# A minibinder on the strands and loops of a Devosia enhydra protein

The binder covered a tyrosine-rich stretch of β-strands and the adjoining loops, one of them markedly acidic, on a putative sensory transduction regulator from Devosia enhydra. All structures and binding effects described here were predicted by computation, not measured.

Target sequence: MQHKMASVALLLASIALPSSVQAQAAGEQIIDGGAVDTVLAIAQRHGDATREHQMNGNPGISGRMADTDYYIYFVNCDSEGVCEDINFYAGFSESQPTLESINEWNRDRRFGKAYIDYEDDAVIEMDINLEYGVTADNLDAGFLVWETVLTEFRTHIGYE

Starting binder, 64 residues: MNLDEMLDILSDDDDDPDSLKFRANMRNAGQEWLDENDGEDGDEADEALLEFLMDFKTRHGFKQ

Predicted complex (target, then binder):
């Protein structure tokens, strides 16, 4: 007599979950400052990004969004490679902003810290605290904020 | 190690105007750091200044 169990090969293989369900679960993933490649993967959803090493050995990420090159510093890293914060940085060579223009930005805008550096160039920075973790969706939203900051700051200082 | 020795380590040997300007800017930043941190001496102060100058160089390299 034939083996019907072999003929009833289970069609239970791989009902693929809908992409929206998988994205929702992935968005709730907790990310701390030790998850450098995960931070990189999130950065890569917003533009080109590459893992770097700072001269002090801490992790870094170089990236580009809103027609602007930027860098992410991983900050206050322990001996296990877990960092407390990330700092977004963008600098603008030969921009020479006035103190009035920079003060106007800091007074009137949310997010980002603007200043004139030791080369008389405009700089914009933004910190994100990763201590004790954030959700992947929270970090992704941070990148959207950074993109807006980059776009608006370039316009504010007239940099093209 | 003093500021000039750190600058020699961190600067390239090119004499083009941009390289000379960068070295001058790095020296000015290092001197300003020293002025703001006067009274700090020894190996810990030297390490802090060197780390500051390394960061200055990195930031310079990522400007538009």
């Amino acid at each position: 007599m034939q083996h019907k169990m072999a003929s009833v090969a289970l069609l239970l293989a791989s009902i693929a979950l809908p992409s929206s369900v998988q994205a929702q679960a992935a968005g709730e993933q907790i990310i701390d400052g030790g998850a450098v490649d995960t931070v990189l993967a999130i950065a890569q959803r917003h533009g080109d990004a590459t893992r770097e090493h700072q001269m002090n050995g801490n992790p870094g990420i170089s990236g580009r969004m809103a027609d602007t090159d930027y860098y992410i510093y991983f900050v206050n890293c322990d001996s296990e490679g877990v960092c407390e914060d990330i700092n977004f940085y963008a600098g603008f060579s030969e921009s020479q902003p006035t103190l009035e223009s920079i003060n106007e930005w800091n007074r009137d805008r949310r997010f980002g810290k603007a200043y004139i550096d030791y080369e008389d160039d405009a700089v914009i920075e933004m910190d994100i605290n990763l201590e004790y973790g954030v959700t992947a969706d929270n970090l992704d939203a941070g990148f959207l904020v950074w993109e807006t900051v980059l776009t608006e700051f370039r316009t504010h200082i007239g940099y093209e | 190690m003093n500021l000039d020795e750190m600058l020699d380590i961190l600067s390239d040997d090119d004499d083009d105007p941009d390289s000379l300007k960068f070295r001058a800017n790095m020296r000015n930043a290092g001197q300003e750091w020293l002025d703001e941190n006067d009274g700090e001496d020894g190996d810990e102060a030297d390490e802090a200044l060197l780390e500051f100058l390394m960061d200055f160089k990195t930031r310079h390299g990522f400007k538009q």

Helix 2 of the binder lay against the target's Tyr118 and Glu119, helix 3 crossed the strands, and a short tail followed. Each step mutated the parent, meaning the best design up to that point, and mutations were carried forward only when the variant improved on it.

## Helix 3 and the tail

Step 1. Bearing R59Y+F62V, the binder was predicted to bind far less strongly. In the parent, Arg59 had rested on the target's Tyr73 and Tyr89, hydrogen-bonded to Tyr115 and formed a salt bridge with Glu125, while binder Phe62 covered target Ser62 and Tyr71. Tyrosine lacks the charge and valine the reach, but the variant could not be placed reliably, and either loss may have mattered.

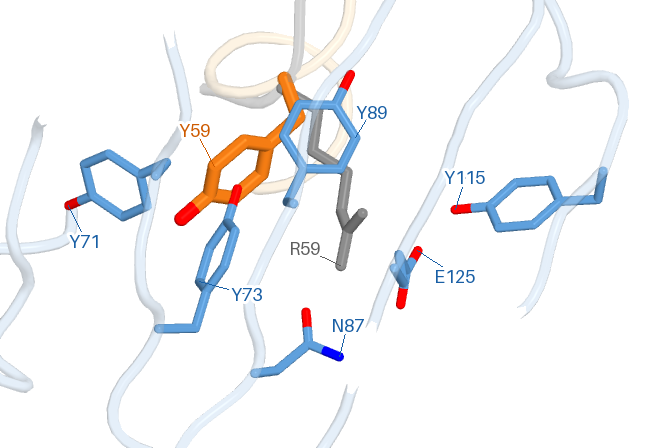
R59Y near target Tyr73, Tyr89 and Glu125, with the old side chain gray, the new one orange and target residues blue. Each close-up shows one of several predicted models, with close polar atoms joined by dashes; the text counts only contacts that most of the models share.

Step 2. Variant F52N+R59I came out as sharply lowering predicted affinity. No dependable binding mode emerged. Isoleucine could not replace the arginine's pairing with target Glu125, a plausible cause shared with step 1, although the binder also gave up the Phe52 ring that had touched target Tyr118.

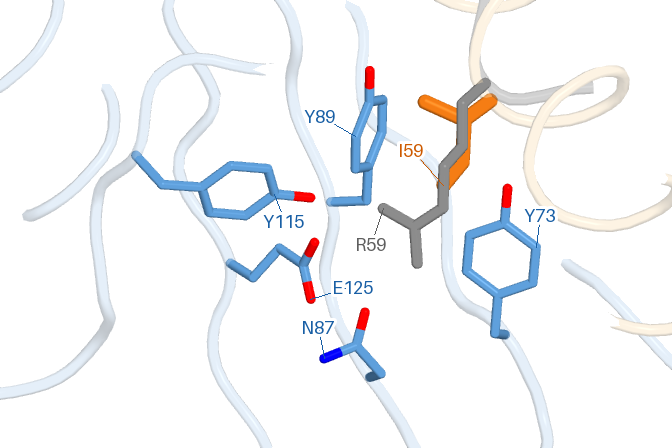
R59I beside target Tyr73, Tyr89, Tyr115 and Glu125.

Step 3. Set against the parent, M54V+K63L+Q64L was modelled as binding far more weakly, with no trustworthy placement. Binder Lys63 had paired with the target's Asp117, Glu119 and Asp121, and binder Gln64 had hydrogen-bonded to the target backbone at Asp69 and Gly91. Leucine side chains can do neither. Shortening binder Met54, which had lain on target Met55, may have added to the cost.

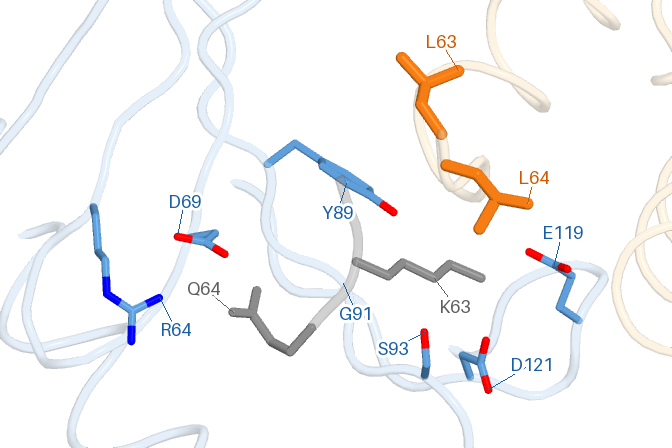
Q64L and K63L among target Asp69, Gly91, Glu119 and Asp121.

Step 4. With N25M+F62Q+K63R, the complex was expected to be far less stable, and its geometry was left uncertain. Arginine kept the charge at binder position 63 but may have fitted the acidic cluster poorly. Equally, the binder had lost the Phe62 ring and the Asn25 amide that bonded to target Glu119.

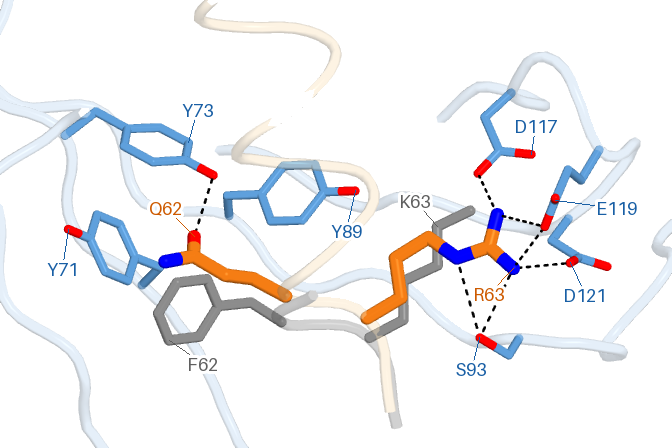
K63R and F62Q with target Tyr71, Asp117, Glu119 and Asp121.

Step 5. Carrying F22W+F56Y+Q64V, the binder was predicted to hold the target far less strongly, and it found no convincing seat. Valine removed the amide with which Gln64 had engaged the target backbone. Binder Phe56 had packed against target Tyr118 and Glu119, and binder Phe22 had grazed the latter, so crowding by larger rings was also possible.

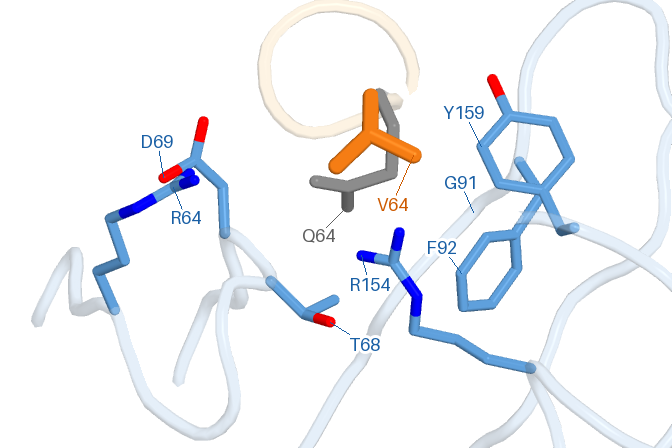
Q64V near target Thr68, Asp69, Gly91 and Tyr159.

## Helix 2 and the tail against the target's loops

Step 6. Variant A29E+E32M was computed to be affinity-lowering. Binder Glu29 still touched target Tyr118, as alanine had, but Met32 did not keep its predecessor's contact with that ring, and binder Phe52 also came away. Thinner packing around the tyrosine may have outweighed the contacts gained elsewhere.

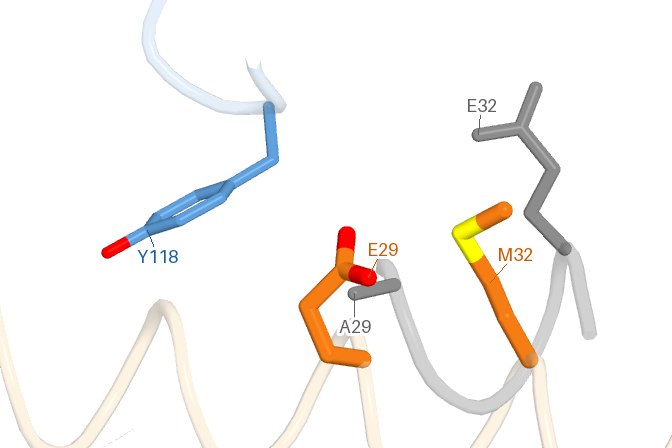
A29E and E32M beside target Tyr118.

Step 7. Compared with the parent, K21A+F22I+Q64E was the weaker predicted binder. Its Glu64 retained much of the backbone hydrogen bonding and gained salt bridges to target Arg64 and Arg154, but sat close to the like charge of target Asp69. Binder Ala21 lost the lysine's bridge to target Glu94, and Ile22 made no lasting contact. The new ion pairs apparently did not cover these costs.

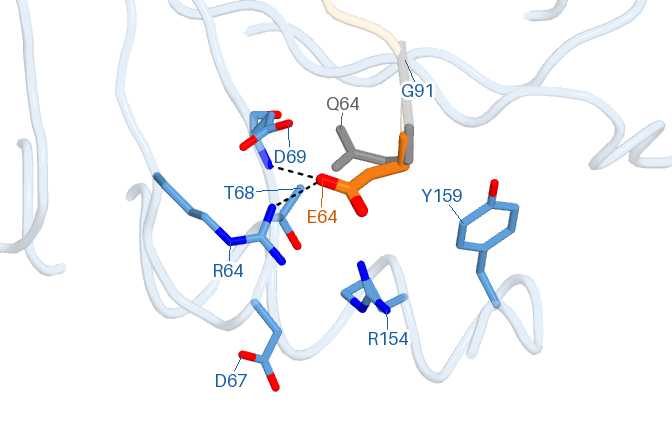
Q64E among target Arg64, Asp69 and Arg154.

Step 8. Once the binder acquired K21A+F62Y+K63E, the modelled complex was far less stable. Binder Glu63 faced target Asp117, Glu119 and Asp121, turning attraction into repulsion, which seemed the likeliest cause. The bridge from position 21 to target Glu94 was gone again, and the wider packing of binder Tyr62, now reaching target Tyr70 and Tyr89, did not compensate.

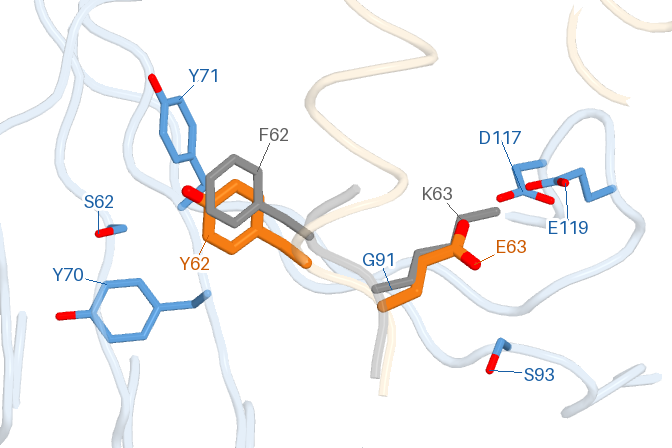
K63E and F62Y with target Tyr70, Tyr71, Asp117 and Glu119.

## The strand tyrosines and the Tyr118 loop

Step 9. Bearing I9L+N25G+T58H, the binder was predicted to bind more strongly. Its Thr58 had only packed against target Tyr73, whereas His58 hydrogen-bonded to it and also reached Tyr71, as suits a polar ring among tyrosines. Binder Gly25 gave up a hydrogen bond to target Glu119, but binder Lys21 now engaged that residue's backbone. Leu9, in helix 1, stayed off the interface. The histidine offered the clearest explanation, though it was never tested alone. All three mutations passed into the new parent.

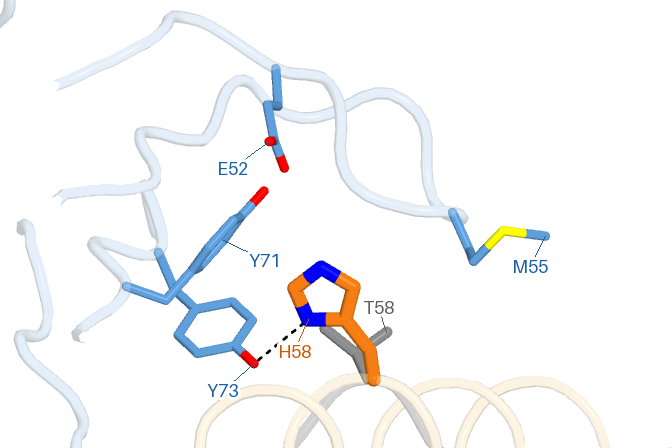
T58H beside target Met55, Tyr71 and Tyr73.

Step 10. Variant A29P+R59Y was classed as strongly affinity-lowering in the prediction, which gave no reliable complex. The binder again lacked the arginine that paired with target Glu125. Proline, replacing an alanine that lay against target Tyr118, could also have distorted helix 2.

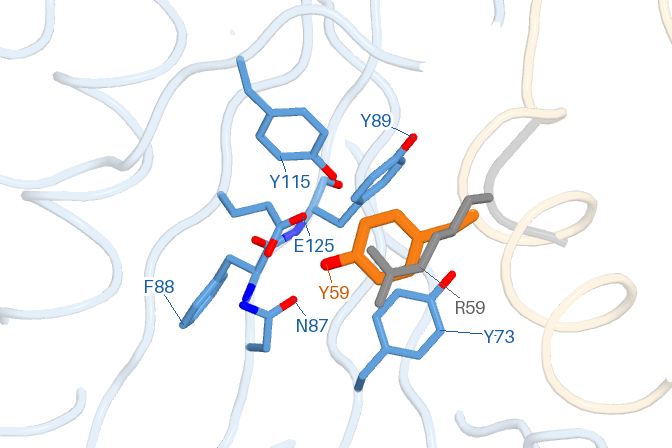
R59Y among target Tyr73, Tyr89 and Glu125.

Step 11. Between F22H+N28A and the parent, predicted binding was about the same. Binder His22 hydrogen-bonded to target Glu119, which phenylalanine had only brushed, and binder Ala28 touched target Tyr118 as asparagine had. A backbone hydrogen bond between binder Phe62 and target Gly91 disappeared, perhaps offsetting the gain. Neither mutation was kept.

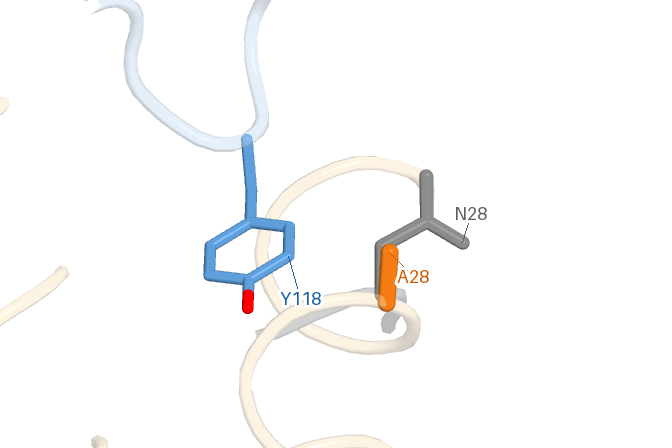
N28A next to target Tyr118.

Step 12. With F22Q+E32R, the complex was expected to be less stable. Yet binder Arg32 stayed on target Tyr118, bonded to its backbone and bridged to Asp120. Against that, binder Gln22 had no steady partner, and binder Lys21 let go of target Glu119. These contacts did not clearly explain the decline.

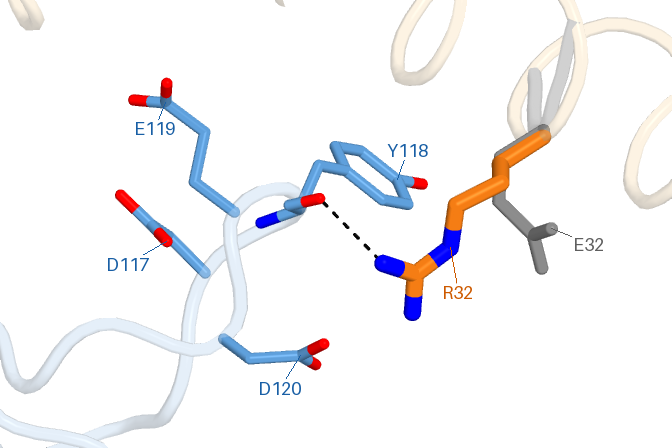
E32R with target Tyr118 and Asp120.

Step 13. Carrying N28R+F62H, the binder gripped the target more strongly in the prediction. Where Asn28 had simply touched target Tyr118, Arg28 added a hydrogen bond to its backbone and a salt bridge to target Asp120. Binder His62 kept only target Tyr71 among the phenylalanine's partners, while binder His58 reached target Met55. A cation beside the acidic loop plausibly helped, although similar contacts from position 32 had not sufficed in step 12, and the two mutations were not separated. This variant became the parent.

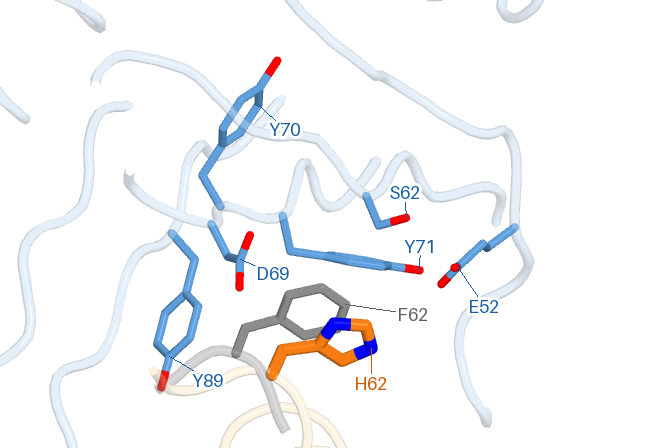
F62H near target Ser62, Tyr70, Tyr71 and Tyr89.

## Along helix 2 and around the acidic cluster

Step 14. Variant R23K+R27Q+E32D was computed to be roughly affinity-preserving. Binder positions 23 and 27 had no steady contact before or after. Its Asp32 gained a hydrogen bond to target Tyr118 while its Arg28 lost the bridge to target Asp120, possibly an even trade. The parent stood.

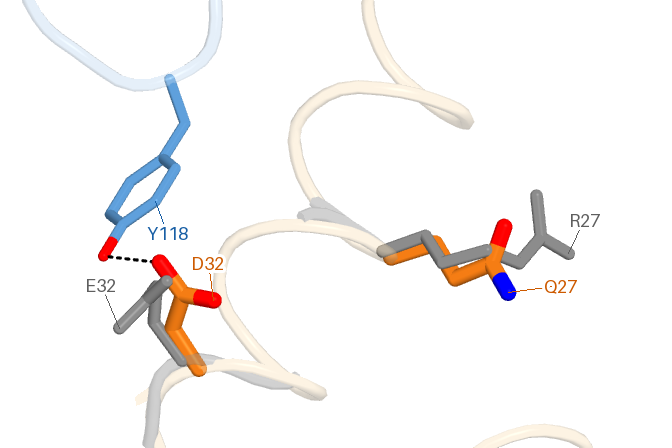
E32D and R27Q, shown with target Tyr118.

Step 15. Relative to the parent, E32Q+E51K+K63E was a far weaker predicted binder, with no credible docked arrangement. As in step 8, an acid replaced the lysine that had served target Asp117, Glu119 and Asp121. That reversal probably dominated, since binder Glu32 had only leaned on target Tyr118 and binder Glu51 had scarcely reached target Asn56.

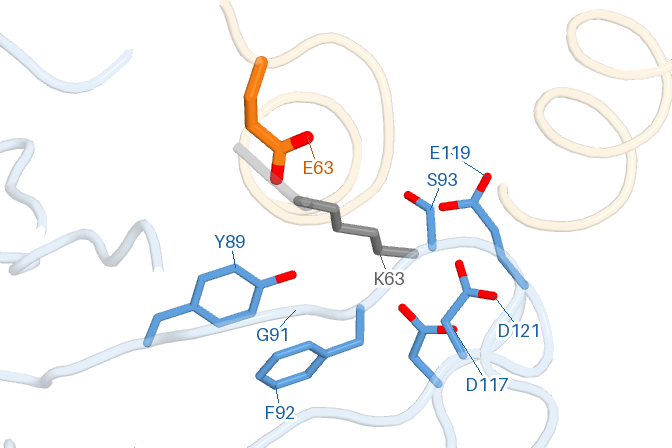
K63E beside target Asp117, Glu119 and Asp121.

Step 16. Given E32D+E36Q, the modelled complex was about as stable as before. The binder's shorter Asp32 still lay against target Tyr118, and position 36 had no persistent contact as either acid or amide. With the interface essentially unchanged, the parent was retained.

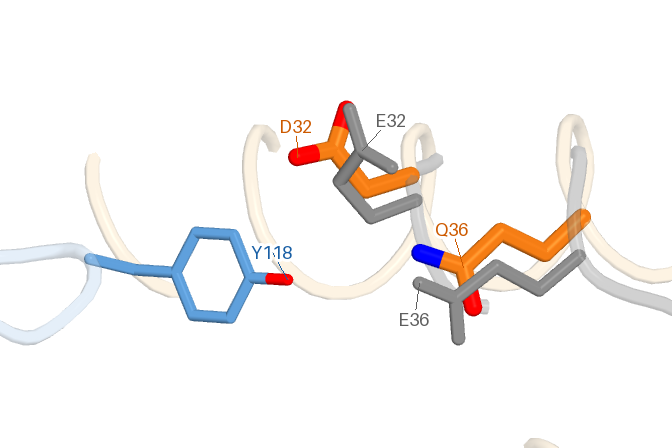
E32D and E36Q, shown with target Tyr118.

Step 17. Bearing G25F+F56Y, the binder was predicted to bind less strongly. Its Phe25 packed against target Glu119, and its Tyr56 added a hydrogen bond to the same residue. However, binder Lys21 lost both its bond to that residue's backbone and its bridge to target Glu94, suggesting that the added bulk displaced a more useful partner.

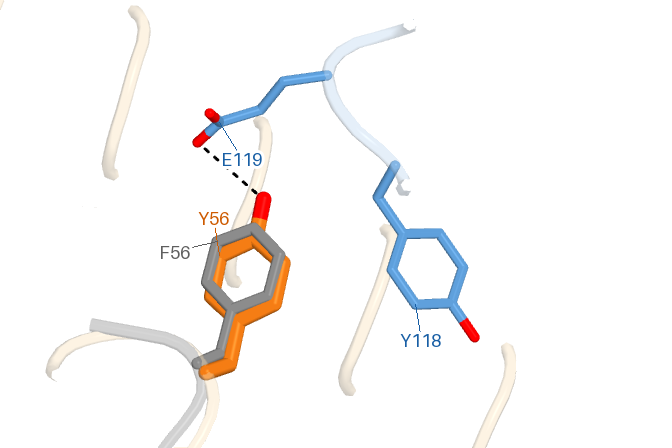
F56Y against target Tyr118 and Glu119.

## The whole interface

The best design was the one from step 13, carrying I9L+N25G+N28R+T58H+F62H. It was predicted to bind far better than the starting binder, with a confidently modelled interface.

Final sequence: MNLDEMLDLLSDDDDDPDSLKFRAGMRRAGQEWLDENDGEDGDEADEALLEFLMDFKHRHGHKQ

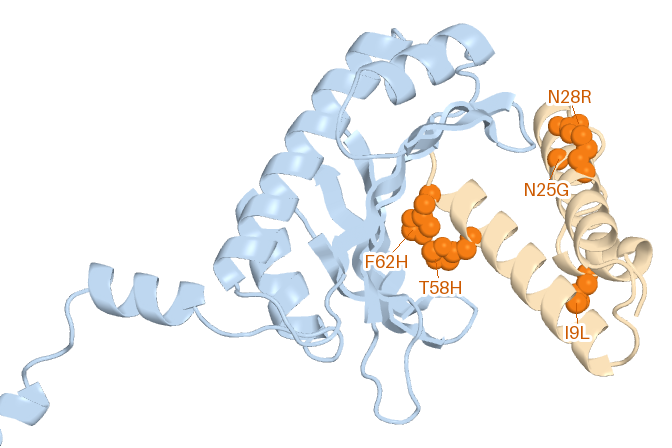
The final complex, with the target pale blue, the binder pale orange and side chains that differ from the start as orange spheres.

The predictions favored a binder anchored by the end of helix 3 and the tail: arginine at 59 lying on the target's tyrosines and pairing with Glu125, lysine at 63 among target Asp117, Glu119 and Asp121, and glutamine at 64 bonding to the target backbone. Every variant that altered one of these fared worse, though always with other mutations present.

Around that core, they favored histidines at binder positions 58 and 62 against the strand tyrosines, Lys21 and Arg28 reaching the target's Glu94 and Asp120 respectively, glycine at 25, and Ala29 and Phe56 against target Tyr118. Either acid served at binder position 32. They disfavored an acid at 63, an uncharged residue at 59, aliphatic side chains in the tail and extra bulk around target Glu119, even when that bulk brought new contacts.